# Building a helical minibinder against a PtsN-like protein from Leptonema

The target is a putative PTS IIA-like nitrogen-regulatory protein, PtsN, from the bacterium Leptonema. The sequence used here may be one domain of the full protein.

Target sequence: MNLKDIIPADRIFHYSESPADKYALLEDLMDRTLAGTAFVNKREKILEALLDRERSMSTGIGSGIAIPHCSTQHIEGMLASIAILNEKLPFEAVDDRPVGIVVLLLLSRNDFDRHIKTLAAIARAFNQENLRDAVAATTTADEVVALFEKLG

The binder is a 92-residue minibinder, and it begins as this sequence.

Starting binder: GDDDDEDDEELAEDLLILLKWLARAVRKLYRSKDKDGMEERAENASQQLAQYQQAFSEIADKMDEDTRERIKSLISYIQKILEEIEKRIAAQ

Predicted complex (target, then binder):
Amino acid sequence: MNLKDIIPADRIFHYSESPADKYALLEDLMDRTLAGTAFVNKREKILEALLDRERSMSTGIGSGIAIPHCSTQHIEGMLASIAILNEKLPFEAVDDRPVGIVVLLLLSRNDFDRHIKTLAAIARAFNQENLRDAVAATTTADEVVALFEKLG
Amino acid sequence: GDDDDEDDEELAEDLLILLKWLARAVRKLYRSKDKDGMEERAENASQQLAQYQQAFSEIADKMDEDTRERIKSLISYIQKILEEIEKRIAAQ
């Protein structure tokens, strides 16, 4: 599974200023991710599921990475996006370090295998320090896509 | 072709990654001085563990022994920490 195929260039967002907190970030990032899709008609239901999931247990996996996600009947297939933050945010991550790379994942309900595979692929990729540092240093979506293409 | 065996092995490795993440999250909860929402977070962690256990049970027969034992060990470790959290809540 190649991250380029999961996170296309038009869902890569560099934030020069971070929102007030992680919940404000999740709402803004989700809105950017849904923009132009038919799923925008279910925005409030999808947002509720996403924020409920984050409240239940932080998705900050450590090393400055978070993978906010939810499974909902209001999504068909999968939508993924990434926020790259100039100003890191507190995320209650497992290592108590602030988060600067946020990968949002919105999935249809009832596809356990896809959910597990996609979450694990993102976590595995960003377990690589070189990738984390390189992505954090980018300023354009094309640079990020190029880095994802180099994943072997 | 037996491509199904490779898919089951990949899913097993994926479960290991997610269980390691869950173990870290539960360990952080156990060490937390902040008692607000501890019971709710522990219950949510238990539900997440149950989902991973169900996924594991569907492919356990089809993964190699080393990976199966590693998954079992992580599940047991997480269960023990959750039990200690329950004891702590009950002692309040």

Everything below, structures and outcomes alike, comes from computation: a structure prediction model supplies it, and no assay has tested it.

The site on the target has three neighboring parts. One is a helix whose exposed face includes Phe112, Asp113, Ile116, Lys117, Leu119, Ala120 and Arg124. The second runs from Arg53, Arg55 and Ser56 into the loop from Met57 to Ile61. The third is the loop from Glu92 to Asp96, which mixes the small nonpolar residues Ala93 and Val94 with acidic ones.

The binder's helix 1 supplies most of the modelled contacts, and helix 2 adds a smaller one through Asn44. Each mutant below is compared with the parent sequence, meaning the best design so far, and replaces it only if it is predicted to bind better.

## The middle of helix 1, against the target's 112–124 helix

The first mutant carries Leu18Gln. The interaction between the target and the Leu18Gln variant is predicted to suffer badly, so the parent sequence stays. In the parent, the binder's Leu18 sits against the target's Ile116, Leu119 and Ala120, an entirely nonpolar group. With glutamine there, the model no longer settles on a way for the two proteins to dock, so there are no new contacts to compare. A likely reason is that a polar side chain is a poor partner for this greasy patch.

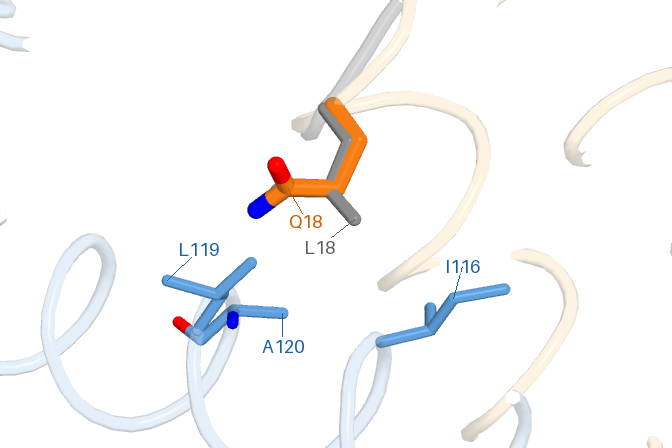
Leu18Gln in close-up, with the old side chain in gray, the new one in orange and the target's Ile116, Leu119 and Ala120 in blue. In every panel, a dashed line is a polar contact in that particular model; the text goes by what most predictions agree on, which may be fewer bonds.

One helical turn earlier, the next substitution is Asp14Tyr. Following Asp14Tyr, this binder is predicted to bind the target more weakly, and the parent is kept. The binder's Asp14 touches the target's Ala120 and forms a salt bridge with Arg124. Tyr14 still touches Ala120 and adds Lys117, but the salt bridge is gone. Elsewhere, the side chain of the binder's Lys28 gains a hydrogen bond to the backbone of the target's Glu92. The loss of a negative charge facing Arg124 probably outweighs these gains.

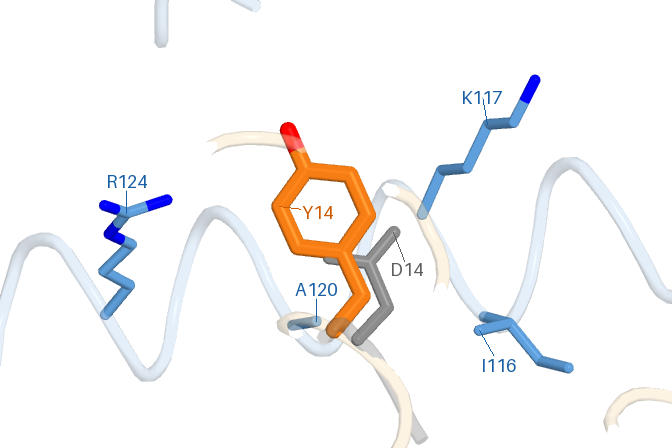
Asp14Tyr in close-up, with the target's Ile116, Lys117, Ala120 and Arg124.

Position 18 comes up again, this time with Leu18Phe. My guess, following the model, is that Leu18Phe weakens binding severely; the parent sequence remains. Phenylalanine is as nonpolar as the leucine it replaces, yet once more the model finds no docking it can trust. Since polarity cannot be the problem here, size may be: the larger aromatic ring may not fit where leucine meets Ile116, Leu119 and Ala120.

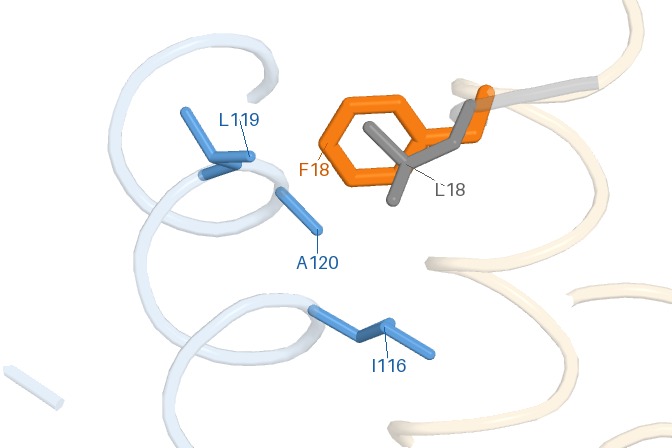
Leu18Phe in close-up, with the target's Ile116, Leu119 and Ala120.

## The far end of helix 1, against the 92–96 loop

Further along the same helix, the substitution is Arg24Gln. Applied to the running best, Arg24Gln is predicted to be about binding-neutral, so the parent does not change. The binder's Arg24 rests against the target's Val94, and Gln24 does the same. Val94 is nonpolar and has no charge to offer a partner, which may be why losing arginine's positive charge costs so little.

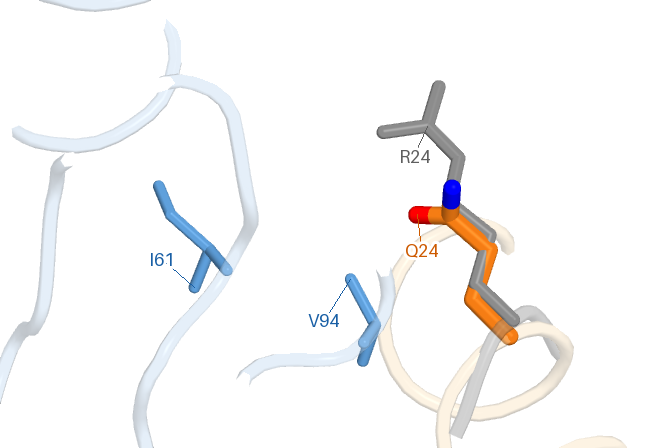
Arg24Gln in close-up, with the target's Ile61 and Val94.

Next to change is the lysine one turn on, with Lys28Glu. The interaction between the target and the Lys28Glu variant is predicted to suffer severely, and the parent is retained. Lys28 lies along the target's Ala93 and Val94 and forms a salt bridge with Asp96. The mutant has no confidently predicted docking at all. Charge offers a simple explanation: glutamate puts a negative group where the target is already acidic, so attraction would turn into repulsion.

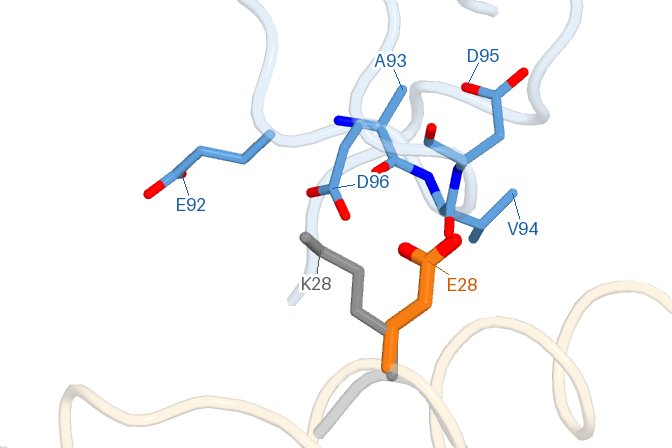
Lys28Glu in close-up, the variant laid onto the earlier design's pose, with the target's Glu92, Ala93, Val94, Asp95 and Asp96.

## Positions 17 and 14, near Ala120 and Arg124

The next mutant trims a side chain by one carbon, with Ile17Val. Following Ile17Val, this binder is predicted to bind the target about as strongly as before, and the parent sequence stands. The binder's Ile17 touches the target's Ala120 and Arg124; Val17 keeps Ala120 but loses Arg124. The binder's Lys28 also comes into contact with Glu92. Valine is still nonpolar, and that may be enough to hold the contact with Ala120.

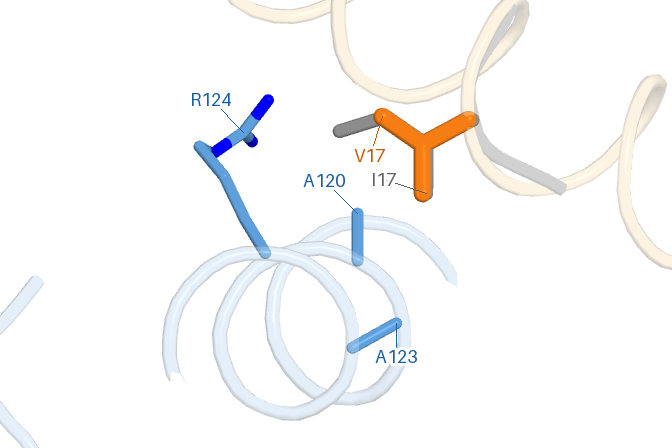
Ile17Val in close-up, with the target's Ala120, Ala123 and Arg124.

Position 14 now receives a different aromatic residue, through Asp14Phe. My guess, again taken from the model, is that Asp14Phe weakens binding by a large margin, so the parent is unchanged. Phe14 touches the target's Lys117, Ala120 and Arg124, more residues than Asp14 did. Lys28 gains a side-chain hydrogen bond to the backbone of Glu92, and the binder's Gln48 reaches Met57. Even so, Phe14 cannot form the salt bridge with Arg124. As with tyrosine, the missing negative charge is the likeliest cause.

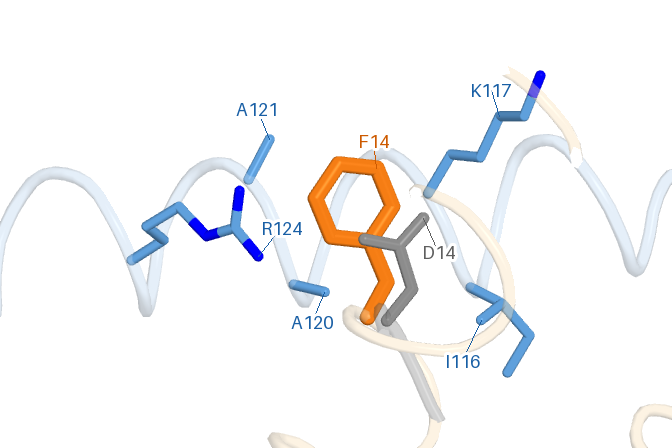
Asp14Phe in close-up, with the target's Ile116, Lys117, Ala120, Ala121 and Arg124.

## The start of helix 2, against Arg53 to Met57

On the binder's second helix, the first substitution is Asn44Gln. Applied to the running best, Asn44Gln is predicted to be roughly binding-neutral, and the parent carries on. Asn44 touches only the target's Ser56. The longer Gln44 keeps that contact and adds Met57. A polar amide probably gains little from touching a nonpolar side chain such as methionine.

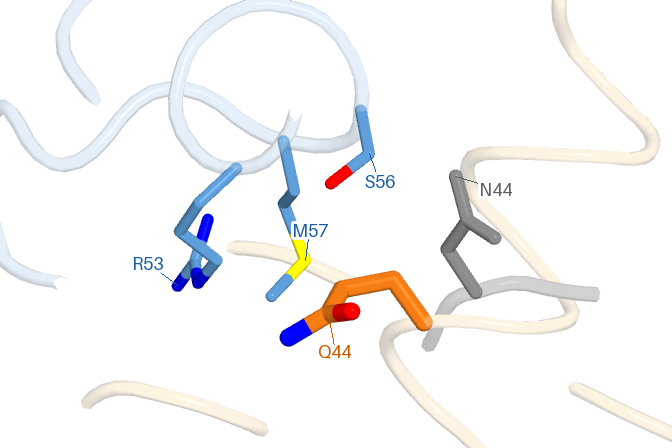
Asn44Gln in close-up, with the target's Arg53, Ser56 and Met57.

Nearby on helix 2, the substitution is Arg41Leu. The interaction between the target and the Arg41Leu variant is predicted to be largely unaffected, so the parent sequence holds. Arg41 only grazes the target's Arg55 and Ser56, while Leu41 makes a fuller contact with Ser56. On helix 1, the binder's Leu11 also picks up Lys117. Arginine facing Arg55 had little to lose, and leucine finds only a small polar serine, which may explain the even result.

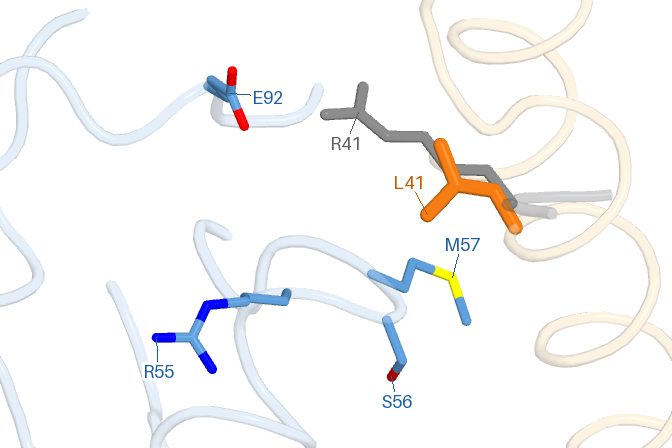
Arg41Leu in close-up, with the target's Arg55, Ser56, Met57 and Glu92.

## The beginning of helix 1, around Ile116

Back on helix 1, near its start, the substitution is Leu11Phe. Following Leu11Phe, this binder is predicted to bind the target more strongly, and the mutant becomes the new parent. Leu11 touches the target's Ile116 alone. Phe11 keeps Ile116 and also reaches Asp113 and Lys117 on either side of it. The bigger aromatic side chain probably covers more of this surface.

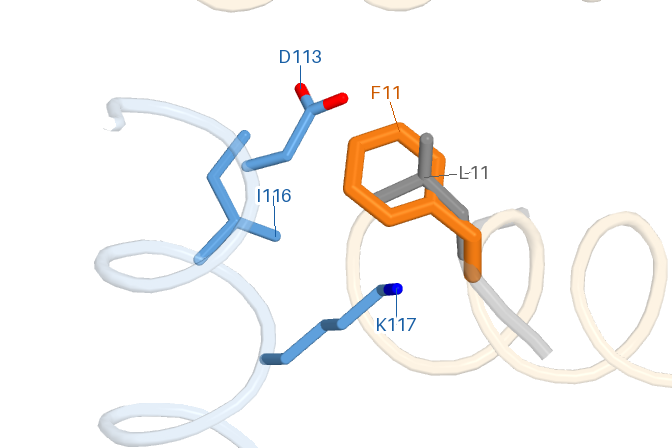
Leu11Phe in close-up, with the target's Asp113, Ile116 and Lys117.

With Phe11 in place, Ile17Val is tried again. My guess from the prediction is that Ile17Val leaves binding essentially unchanged, and the parent with Phe11 continues. The contacts shift as they did before: Ile17 meets the target's Ala120 and Arg124, and Val17 meets only Ala120. The result suggests that the contact between Ile17 and Arg124 contributes little, with or without Phe11.

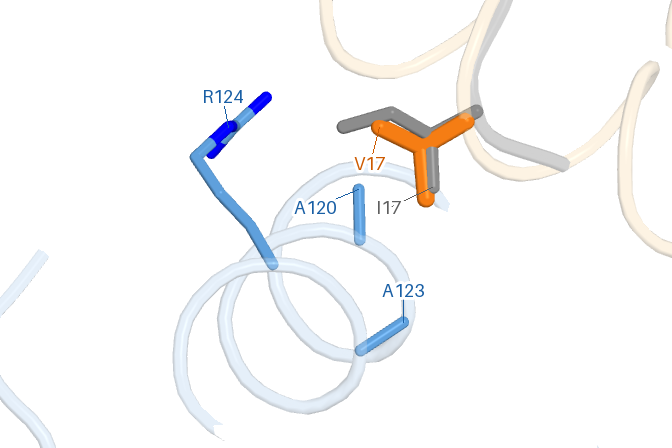
Ile17Val in the Phe11 background, in close-up with the target's Ala120, Ala123 and Arg124.

## Along helix 2, from Met57 to Phe112

Position 44 returns with an aromatic residue, Asn44Phe. Applied to the running best, Asn44Phe is predicted to favor binding, so this mutant becomes the parent sequence, now carrying both Phe11 and Phe44. Where Asn44 touched only the target's Ser56, Phe44 touches Arg53, Ser56 and Met57. Glutamine at this position also reached Met57 without a predicted benefit, so the large nonpolar ring, rather than reach alone, is probably what matters.

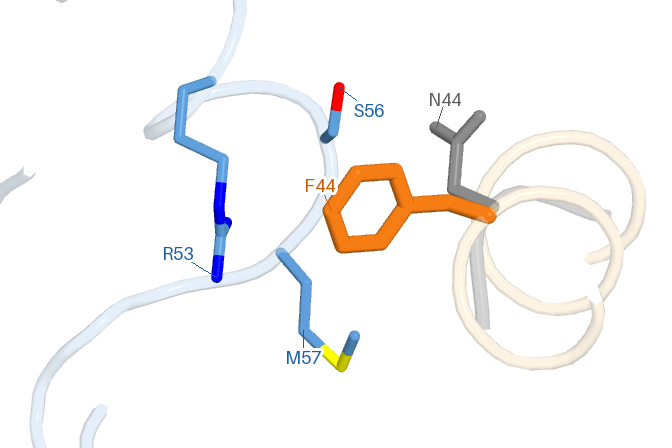
Asn44Phe in close-up, with the target's Arg53, Ser56 and Met57.

One turn further along, the substitution is Gln48Met. The interaction between the target and the Gln48Met variant is predicted to stay about the same, and the parent is kept. Gln48 makes only slight contact with the target's Arg53 and Met57, and so does Met48. The new side chain is less polar, but it seems to sit too far out at the edge for that to count.

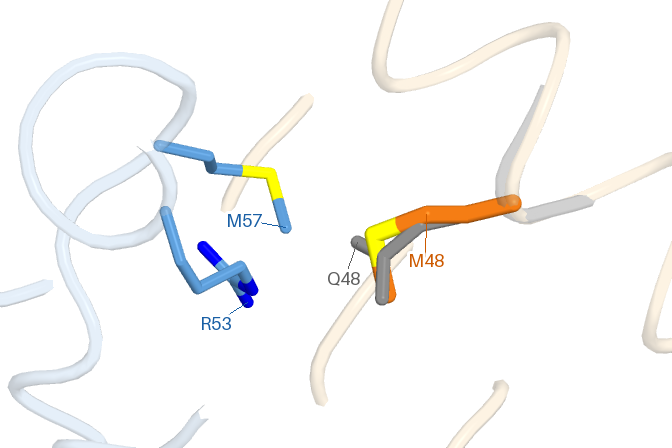
Gln48Met in close-up, with the target's Arg53 and Met57.

Further down helix 2, Ala55Gln replaces a very small side chain with a longer polar one. Following Ala55Gln, this binder is predicted to bind the target about as strongly as before, so the parent does not change. Ala55 lightly brushes the target's Phe112 and Ile116; Gln55 makes fuller contact with both. The binder's Trp21 also gains Ile67. Both of Gln55's partners are nonpolar, so a polar side chain may add contact there without adding much affinity in the model.

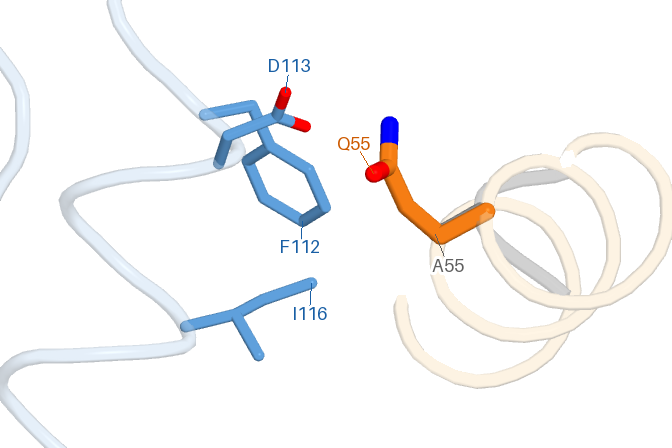
Ala55Gln in close-up, with the target's Phe112, Asp113 and Ile116.

## Position 18 once more

The last substitution is Leu18Arg. My guess, in line with the model, is that Leu18Arg weakens binding drastically, and the parent sequence is retained. Leu18's contacts with the target's Ile116, Leu119 and Ala120 all disappear. The binder docks in a different pose, in which Arg18 touches Met57, Ser58 and Thr59 and its side chain hydrogen-bonds to the backbone of Ser58. A charged side chain is unlikely to be at home in the nonpolar patch that leucine occupied.

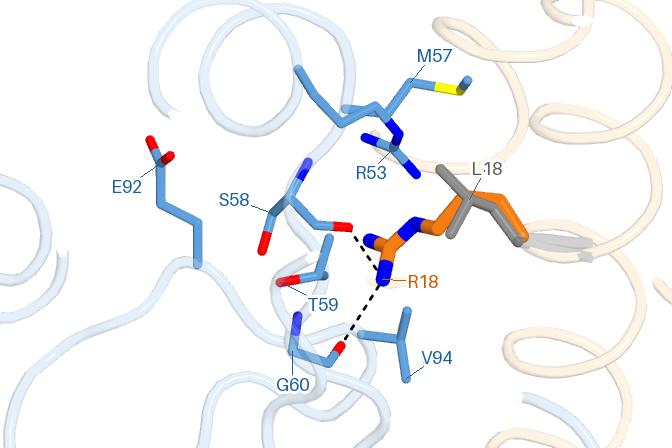
Leu18Arg in close-up, the old binder laid onto the new pose, with the target's Arg53, Met57, Ser58, Thr59, Gly60, Glu92 and Val94.

## The final design

The best design is therefore the starting sequence with Leu11Phe/Asn44Phe. It is predicted to bind far better than the starting design, and its modelled interface is a confident one.

Final binder: GDDDDEDDEEFAEDLLILLKWLARAVRKLYRSKDKDGMEERAEFASQQLAQYQQAFSEIADKMDEDTRERIKSLISYIQKILEEIEKRIAAQ

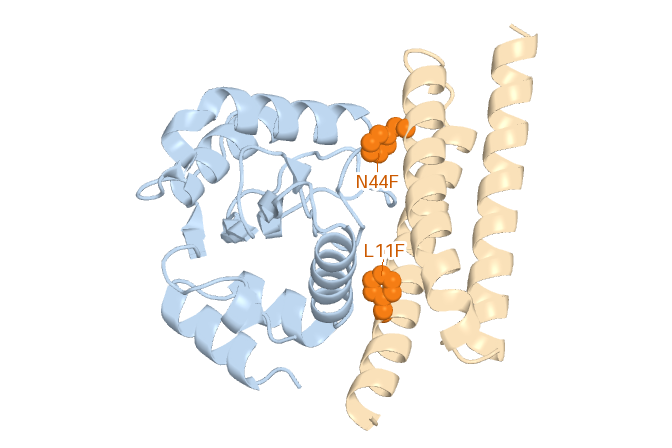
The whole final complex, with the target in pale blue, the binder in pale orange and the side chains that differ from the start as orange spheres.

## What this target wants from a binder

The predictions favor a helix laid along the target's 112–124 helix, with leucine at binder position 18 against Ile116, Leu119 and Ala120. This is the least forgiving position tested: glutamine, phenylalanine and arginine are all predicted to do great harm. Avoid polar, charged or bulkier aromatic side chains there.

Charge matters at two places. Position 14 favors an acidic residue facing the target's Arg124, and neither tyrosine nor phenylalanine makes up for its loss. Position 28 favors a basic residue beside the acidic 92–96 loop, where glutamate fares very badly.

Aromatic residues suit positions 11 and 44, where phenylalanine reaches several target residues at once: Asp113, Ile116 and Lys117 from position 11, and Arg53, Ser56 and Met57 from position 44. That is not a rule for the whole interface, since phenylalanine is predicted to hurt at positions 14 and 18.

Other positions look tolerant of the changes tried. Valine serves about as well as isoleucine at 17, glutamine as well as arginine at 24, and single changes at 41, 48 and 55 make little predicted difference. Extra contacts there, as at position 14, did not by themselves bring a predicted gain. What the model appears to reward is the right kind of side chain for each neighbor: nonpolar against nonpolar, and opposite charges together.